User: What is the target, and where is the site?

Model: It is a DUF1127 domain-containing protein from Rhodobacterales. The site is mostly helical, with a few loop residues, and mixes hydrophobic and acidic side chains.

User: The binder is a nanobody, numbered sequentially rather than by an antibody scheme.

Target: MAFTVSTPSIFRPTFADILRAKFDDVKTAIAQRRTYKATFNELAVLSNRELADLGIFRCDIKRIALEAAYGA

Starting binder: QVQLQESGGGLVQAGGSLRLSCAASGSPGHPVIVTWYRQAPGKQREWVATMIGEYYEQYASSVEGRFTLSRDNAKNTVYLQMNSLKPEDTAVYYCNLRQNGREYWGQGTQVTVSS

Structure prediction before any mutation:
């Protein structure tokens, strides 16, 4: 390369980089909460037979919805 | 109206692999629960695997360790990777989606495993 573009170190984020990361964190948290609520509500309205058809026990619905939204 | 299309079935020898796809089209919303079922001729439909959200997966004991769920959110598609196939896995495989209190079924894709 005939000349080098001087770039900041990846360990020295700009103020704009910090704000973008925080905005992305908020977007992620909102999406995860929506996924949790939608999942819980979808499972909670099912009968015990319908849950068994999915391989699920009613006592596990909250744990499953948390896992579905946030991971293990 | 939401439509589901299964694909990826076919004829394969025992020990082989196939990857099934379940693609949602029409008005693809946020999928909550995707379930694979299968039905062999003359038998009742059998639960195979369930994917809930992004991270929850559960498998029937008969397929655990051999079948793996995955997803591509950009394509609104869920996959079932089927490895180490056995003649007992021969069936029509159906994809089911539950979303917003509604249930949708695909038409099914035939999987045939020869010995």
């Amino acid at each position: 390369m005939a000349f080098t573009v001087s770039t900041p170190s990846i360990f020295r984020p700009t103020f704009a980089d910090i704000l973008r990361a925080k905005f992305d964190d908020v977007k992620t948290a909102i999406a995860q909460r929506r996924t949790y609520k939608a999942t819980f509500n979808e499972l909670a309205v099912l009968s015990n037979r319908e849950l068994a058809d999915l391989g699920i026990f009613r006592c596990d619905i909250k744990r499953i919805a948390l896992e579905a939204a946030y991971g293990a | 109206q939401v439509q589901l299309q299964e694909s990826g079935g076919g004829l394969v020898q025992a020990g082989g692999s196939l990857r099934l796809s379940c693609a949602a089209s029409g008005s693809p919303g946020h999928p909550v629960i995707v379930t694979w079922y299968r039905q062999a001729p003359g038998k009742q439909r059998e639960w195979v695997a369930t994917m809930i959200g992004e991270y929850y997966e559960q498998y029937a004991s008969s397929v655990e360790g051999r079948f793996t769920l995955s997803r591509d959110n950009a394509k609104n598609t869920v996959y079932l990777q089927m490895n180490s196939l056995k003649p007992e896995d021969t069936a029509v495989y159906y994809c089911n989606l539950r979303q917003n209190g509604r249930e949708y079924w695909g038409q099914g894709t035939q999987v045939t495993v020869s010995s």

What is the evidence?

Model: All structures and outcomes here come from a prediction model, with no binding measured.

User: Take the binder substitutions Thr50Ser + Gly53Leu + Glu54Arg. In CDR2, Thr50 hydrogen-bonds to target Leu54's backbone, Gly53 grazes target Ala68, and Glu54 bonds with Ala68 backbone to backbone. Is this design expected to keep, gain or lose binding?

Model: Likely to lose it. No reliable pose emerges, so the cause is uncertain, though leucine may be too bulky for the glycine's place.

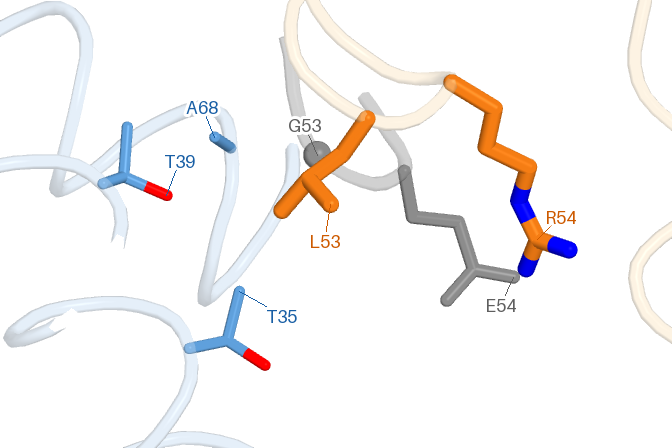
Gly53Leu and Glu54Arg near target Thr35, Thr39 and Ala68, with old side chains gray, new ones orange and target residues blue. Dashes in these pictures mark polar contacts in a single prediction; a bond that most other predictions lack is treated as absent in the text.

User: Binder Val32, in CDR1, contacts target Ala38, Thr39 and Glu42, while binder Thr50 and Gln58 hydrogen-bond to the target backbone at Leu54 and Gly55. Is Val32Ile + Thr50Trp + Gln58Asn predicted to be stronger or weaker than the starting design?

Model: Weaker, again without a trustworthy pose. Tryptophan may crowd the spot where the small threonine reaches the backbone.

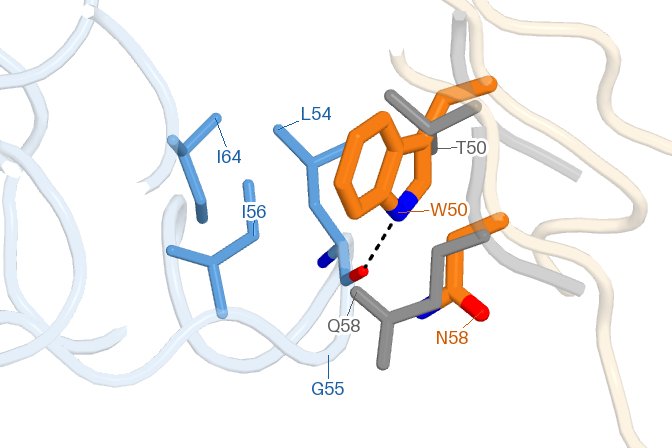
Thr50Trp and Gln58Asn near target Leu54, Gly55, Ile56 and Ile64.

User: Binder Tyr55 lies against target Ala69, Tyr70 and Gly71, and Tyr56 against target Ile64, Glu67 and Ala68. Gly101, in CDR3, has a backbone hydrogen bond with target Glu42. Where does Tyr55Asp + Tyr56Glu + Gly101Thr land?

Model: Far below the start in the predictions, with no dependable placement. Replacing both rings with acids plausibly sacrifices packing and repels target Glu67.

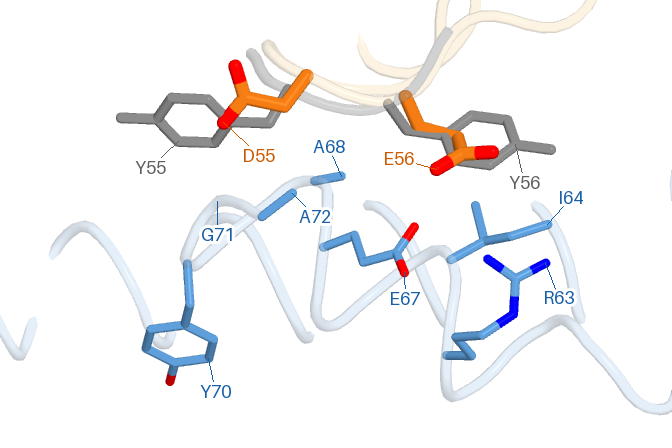
Tyr55Asp and Tyr56Glu near target Ile64, Glu67, Ala68 and Tyr70.

User: Binder Gly101 offers target Glu42 only its backbone. Is Gly101Tyr alone modelled to bind more tightly or more loosely?

Model: More tightly, and it becomes the current lead. The backbone bond stays, and the tyrosine settles against target Asn41, Glu42 and Val45, apparently covering helix surface that glycine leaves bare.

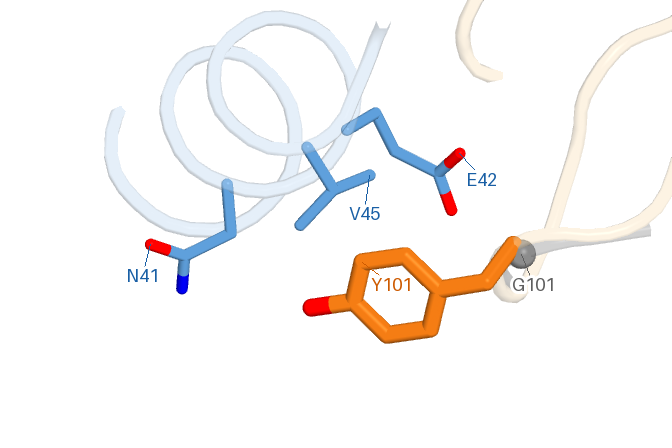
Gly101Tyr beside target Asn41, Glu42 and Val45.

User: Binder Ile33 touches target Leu43 and Leu54, binder Thr35 also meets Leu54, and Tyr101 covers that helix patch. Will the target be bound less tightly after Ile33Val + Thr35Ser + Tyr101Glu?

Model: Yes, far less tightly by prediction. Val33 misses target Leu43, Ser35 only skims Leu54, and Glu101 loses Asn41 while bringing negative charge near Glu42. Thinner hydrophobic packing and repulsion could both contribute.

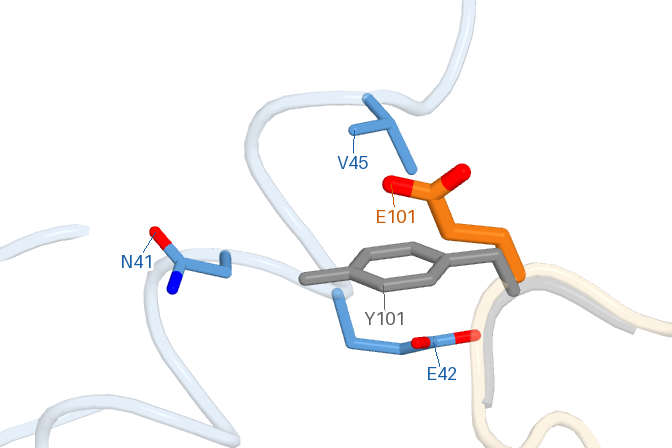
Tyr101Glu beside target Asn41, Glu42 and Val45.

User: In the current lead, Gly53 brushes target Thr35 and Ala68, and Gln58 now only brushes target Gly55. Suppose Gly53Ala + Gln58Asn were introduced. What would happen to binding?

Model: It would likely improve, making this the current lead. Ala53 rests on target Ala68, while Asn58 stays marginal. The binder's framework Trp47 gains a hydrogen bond to target Leu54's backbone, and Ile52 reaches target Leu43. The added methyl may fill a small gap, but neither substitution is tested alone.

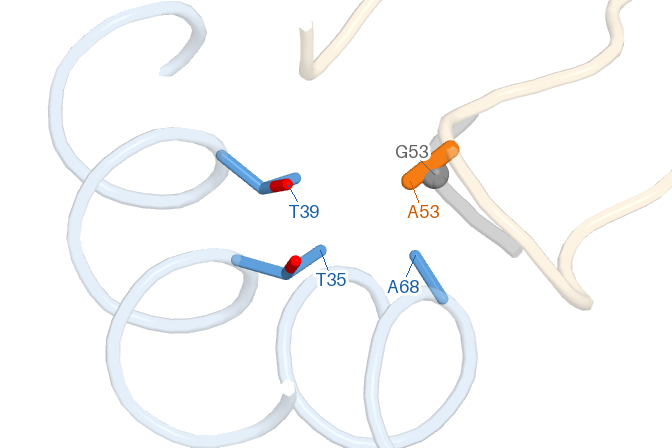
Gly53Ala near target Thr35, Thr39 and Ala68.

User: Binder Gln99 grazes target Glu42, and Tyr101 spans target Asn41, Glu42 and Val45. Is Gln99Arg + Tyr101Ile expected to keep, gain or lose binding?

Model: Likely to lose it. Arg99 forms no salt bridge with target Glu42, Ile101 misses Asn41, and binder Arg98 leaves target Leu46. A branched side chain may cover this patch less well than a flat ring.

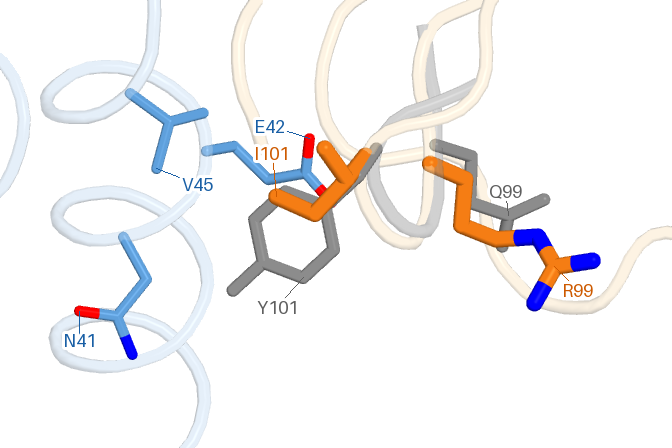
Tyr101Ile and Gln99Arg near target Asn41, Glu42 and Val45.

User: Binder His30 has no lasting target contact, while Tyr101 covers the same patch. Is His30Lys + Tyr101Gln predicted to be stronger or weaker than the current lead?

Model: Weaker. Lys30 finds no partner either. Gln101 keeps the backbone bond and target Val45 but stops packing against Asn41 and Glu42, which again points to the missing ring.

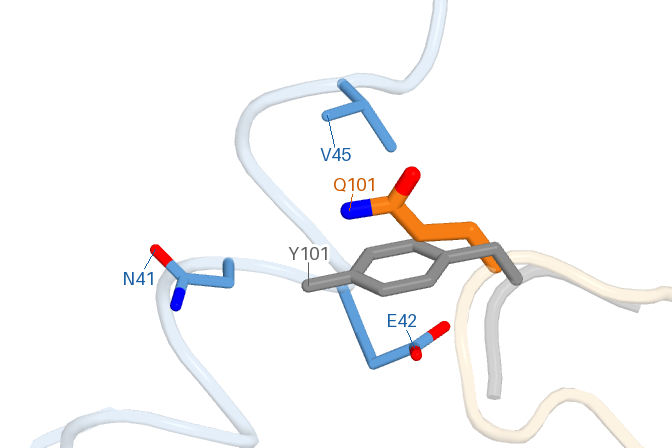
Tyr101Gln beside target Asn41, Glu42 and Val45.

User: Binder Glu54 shares a backbone hydrogen bond with target Ala68. Where does Glu54Ala land relative to the current lead?

Model: On par in the predictions, so it is not carried forward. Alanine makes the same bond, suggesting that the acidic side chain adds little.

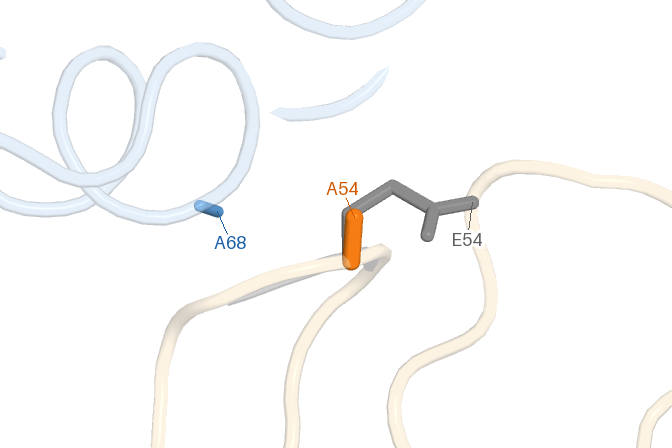
Glu54Ala beside target Ala68.

User: Binder Pro31 touches target Ala38, Glu54 has that bond to target Ala68, and Glu103 has no steady partner. Is Pro31Ala + Glu54Pro + Glu103Gln modelled to bind more tightly or more loosely?

Model: More tightly, and it is now the current lead. Ala31 contacts target Ala38, Thr39 and Glu42, perhaps because CDR1 can settle closer without proline. Pro54 lacks an amide hydrogen and loses the Ala68 bond, but binder Tyr55 has one in this design. Gln103 stays off the target, though it removes a negative charge. The credit cannot be divided among them.

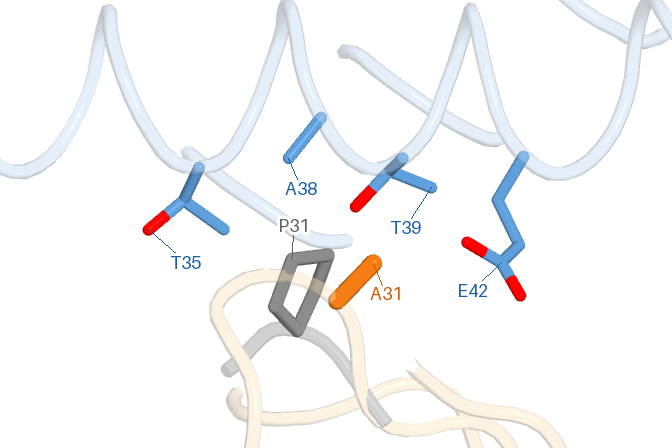
Pro31Ala near target Thr35, Ala38, Thr39 and Glu42.

User: Binder Tyr101 still lies over target Asn41, Glu42 and Val45. Will the target be bound less tightly after Tyr101Phe?

Model: No, about equally tightly by prediction, and the current lead keeps tyrosine. Phenylalanine makes the same contacts, so the ring seems to matter and the hydroxyl does not.

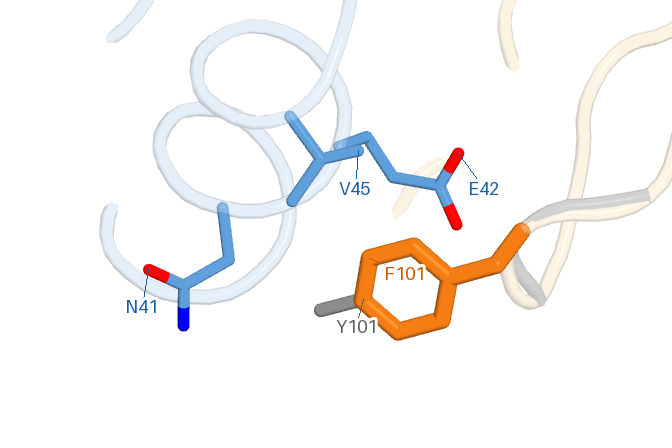
Tyr101Phe beside target Asn41, Glu42 and Val45.

User: Binder Ala53 now just skims target Thr35 and Ala68, Tyr55 runs along target Ala68 to Gly71, and Arg98 leans on target Leu46 and Leu54. Suppose Ala53Asp + Tyr55Ile + Arg98Asp were introduced. What would happen?

Model: Binding would probably weaken greatly, and no credible pose remains. Adding acids near mostly nonpolar surface and removing a ring are both plausible causes.

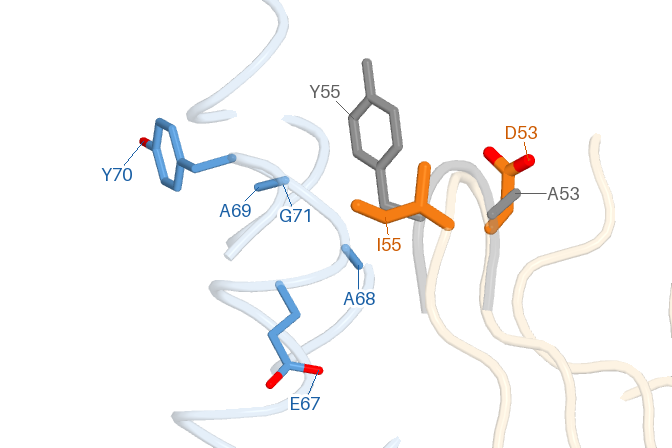
Tyr55Ile and Ala53Asp near target Glu67 through Gly71.

User: Binder Ile33 contacts target Leu54, Tyr56 covers target Ile64, Glu67 and Ala68, and Asn58 grazes target Gly55. Is Ile33Ser + Tyr56Glu + Asn58His expected to keep, gain or lose binding?

Model: Likely to lose a great deal. Glu56 forms a salt bridge with target Arg63 but sits near the like-charged Glu67, and His58 meets target Gly55 and Ile56. Target Leu54 largely loses binder residue 33, along with binder Thr35 and the Trp47 hydrogen bond. The new contacts apparently cannot repay those losses.

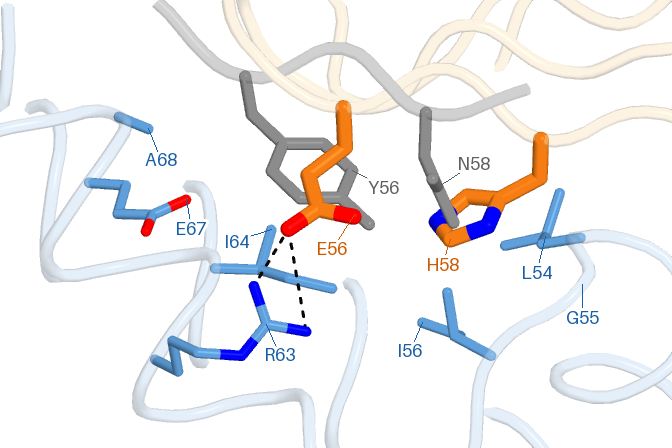
Tyr56Glu and Asn58His near target Gly55, Ile56, Arg63, Ile64 and Glu67.

User: Binder Pro54 brushes target Thr35 and Ala68, Tyr55 bonds to Ala68 and extends to target Gly71, and Tyr56 covers target Ile64, Glu67 and Ala68. Is Pro54Ser + Tyr55Phe + Tyr56Leu predicted to be stronger or weaker?

Model: Much weaker. Ser54 has no steady contact, Phe55 shifts to target Glu67 and Ala68 without the backbone bond, and Leu56 keeps only Ile64. Binder Ile52 also loses target Thr39 and Ala68, so CDR2 seems to slip as a whole.

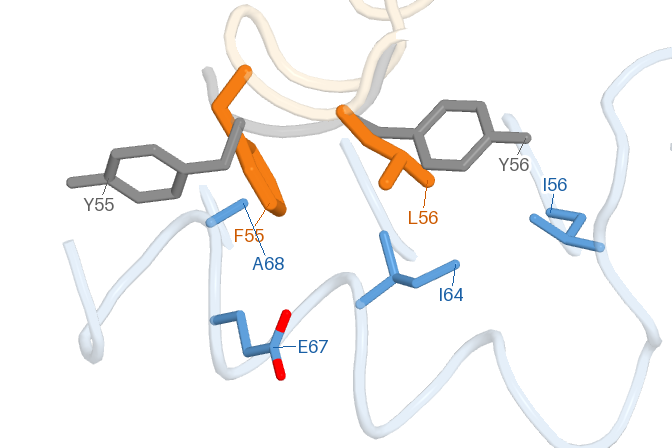
Tyr55Phe and Tyr56Leu near target Ile56, Ile64, Glu67 and Ala68, with the old binder laid onto the new pose.

User: Binder Tyr55 follows target Ala68 to Gly71, while Arg102 only skims target Glu42. Where does Tyr55Phe + Arg102Leu land?

Model: On par in the predictions, leaving the current lead unchanged. Phe55 preserves the tyrosine's contacts, and Leu102 stays peripheral. That suggests the previous loss comes from Tyr56Leu or Pro54Ser, more plausibly the former, since position 54 accepts quite different residues.

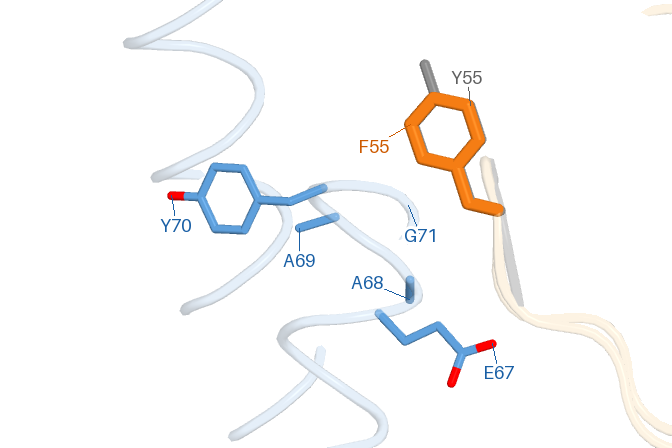
Tyr55Phe beside target Glu67 through Gly71.

User: Binder Gly29 has no stable contact, while Ala53 and Pro54 lightly touch target Thr35 and Ala68. Is Gly29Ile + Ala53Gly + Pro54Glu modelled to bind more tightly or more loosely?

Model: More loosely. Glu54 regains its backbone bond with target Ala68, Gly53 grazes that residue, and Ile29 stays off the target. Binder Ala31 loses target Ala38. These contacts explain little, though altered loop shape or flexibility may be involved.

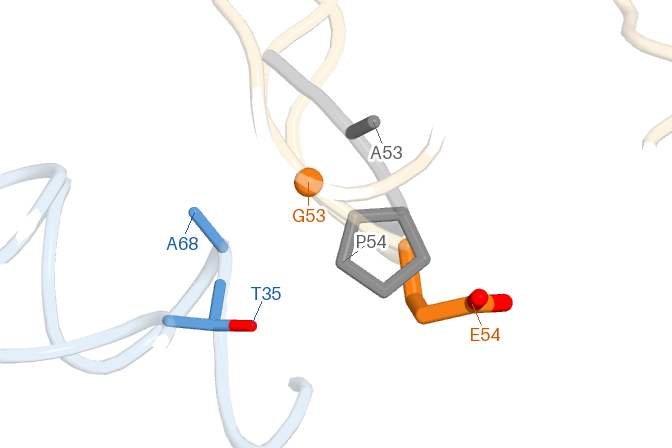
Pro54Glu and Ala53Gly near target Thr35 and Ala68.

User: Binder Ile33 sits against target Leu54, and Tyr101 against target Asn41, Glu42 and Val45. Will the target be bound less tightly after Ile33Arg + Tyr101Lys?

Model: Yes, less tightly by prediction. Arg33 keeps Leu54 and forms a salt bridge with target Glu42, but Lys101 hardly reaches the target. Binder Arg98 loses target Leu46 and Leu54, and binder Tyr37 loses target Asp53. Charge pairing seems a poor trade for this packing.

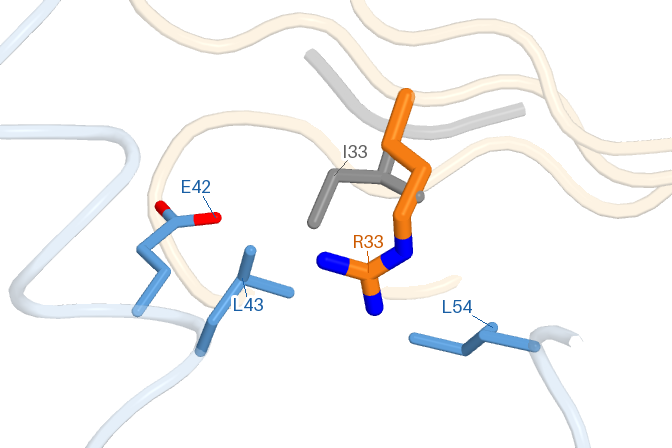
Ile33Arg near target Glu42, Leu43 and Leu54.

User: Which design comes out best overall?

Model: The one carrying Pro31Ala + Gly53Ala + Glu54Pro + Gln58Asn + Gly101Tyr + Glu103Gln. It is predicted to bind far better than the start, with a confidently modelled interface.

Final binder: QVQLQESGGGLVQAGGSLRLSCAASGSPGHAVIVTWYRQAPGKQREWVATMIAPYYENYASSVEGRFTLSRDNAKNTVYLQMNSLKPEDTAVYYCNLRQNYRQYWGQGTQVTVSS

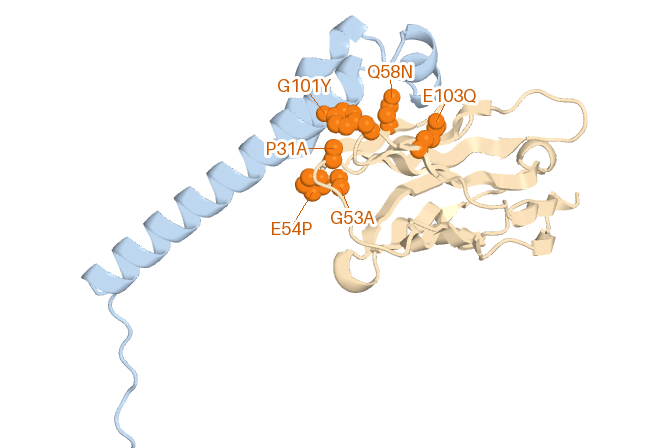
The final complex, with the target pale blue, the binder pale orange and side chains that differ from the start as orange spheres.

User: What does this target want from a binder?

Model: The predictions favor broad packing backed by hydrogen bonds to its backbone. The clearest preference is an aromatic ring at binder position 101, tyrosine or phenylalanine, over target Asn41, Glu42 and Val45. They also favor either ring at 55 and tyrosine at 56, covering the target from Ile64 to Gly71.

Around target Leu54, they favor keeping binder Ile33, Thr35, Trp47, Thr50 and Arg98, with binder Ile52 spanning target Thr39, Leu43 and Ala68. Alanine appears to suit binder positions 31 and 53, while 54 is more tolerant. Most of this evidence comes from combined substitutions.

They disfavor designs with bulk at 50 or 53, smaller residues at 33 and 35, or acids in place of the rings. Even where a new salt bridge forms, the designs that give up packing are predicted to bind less well.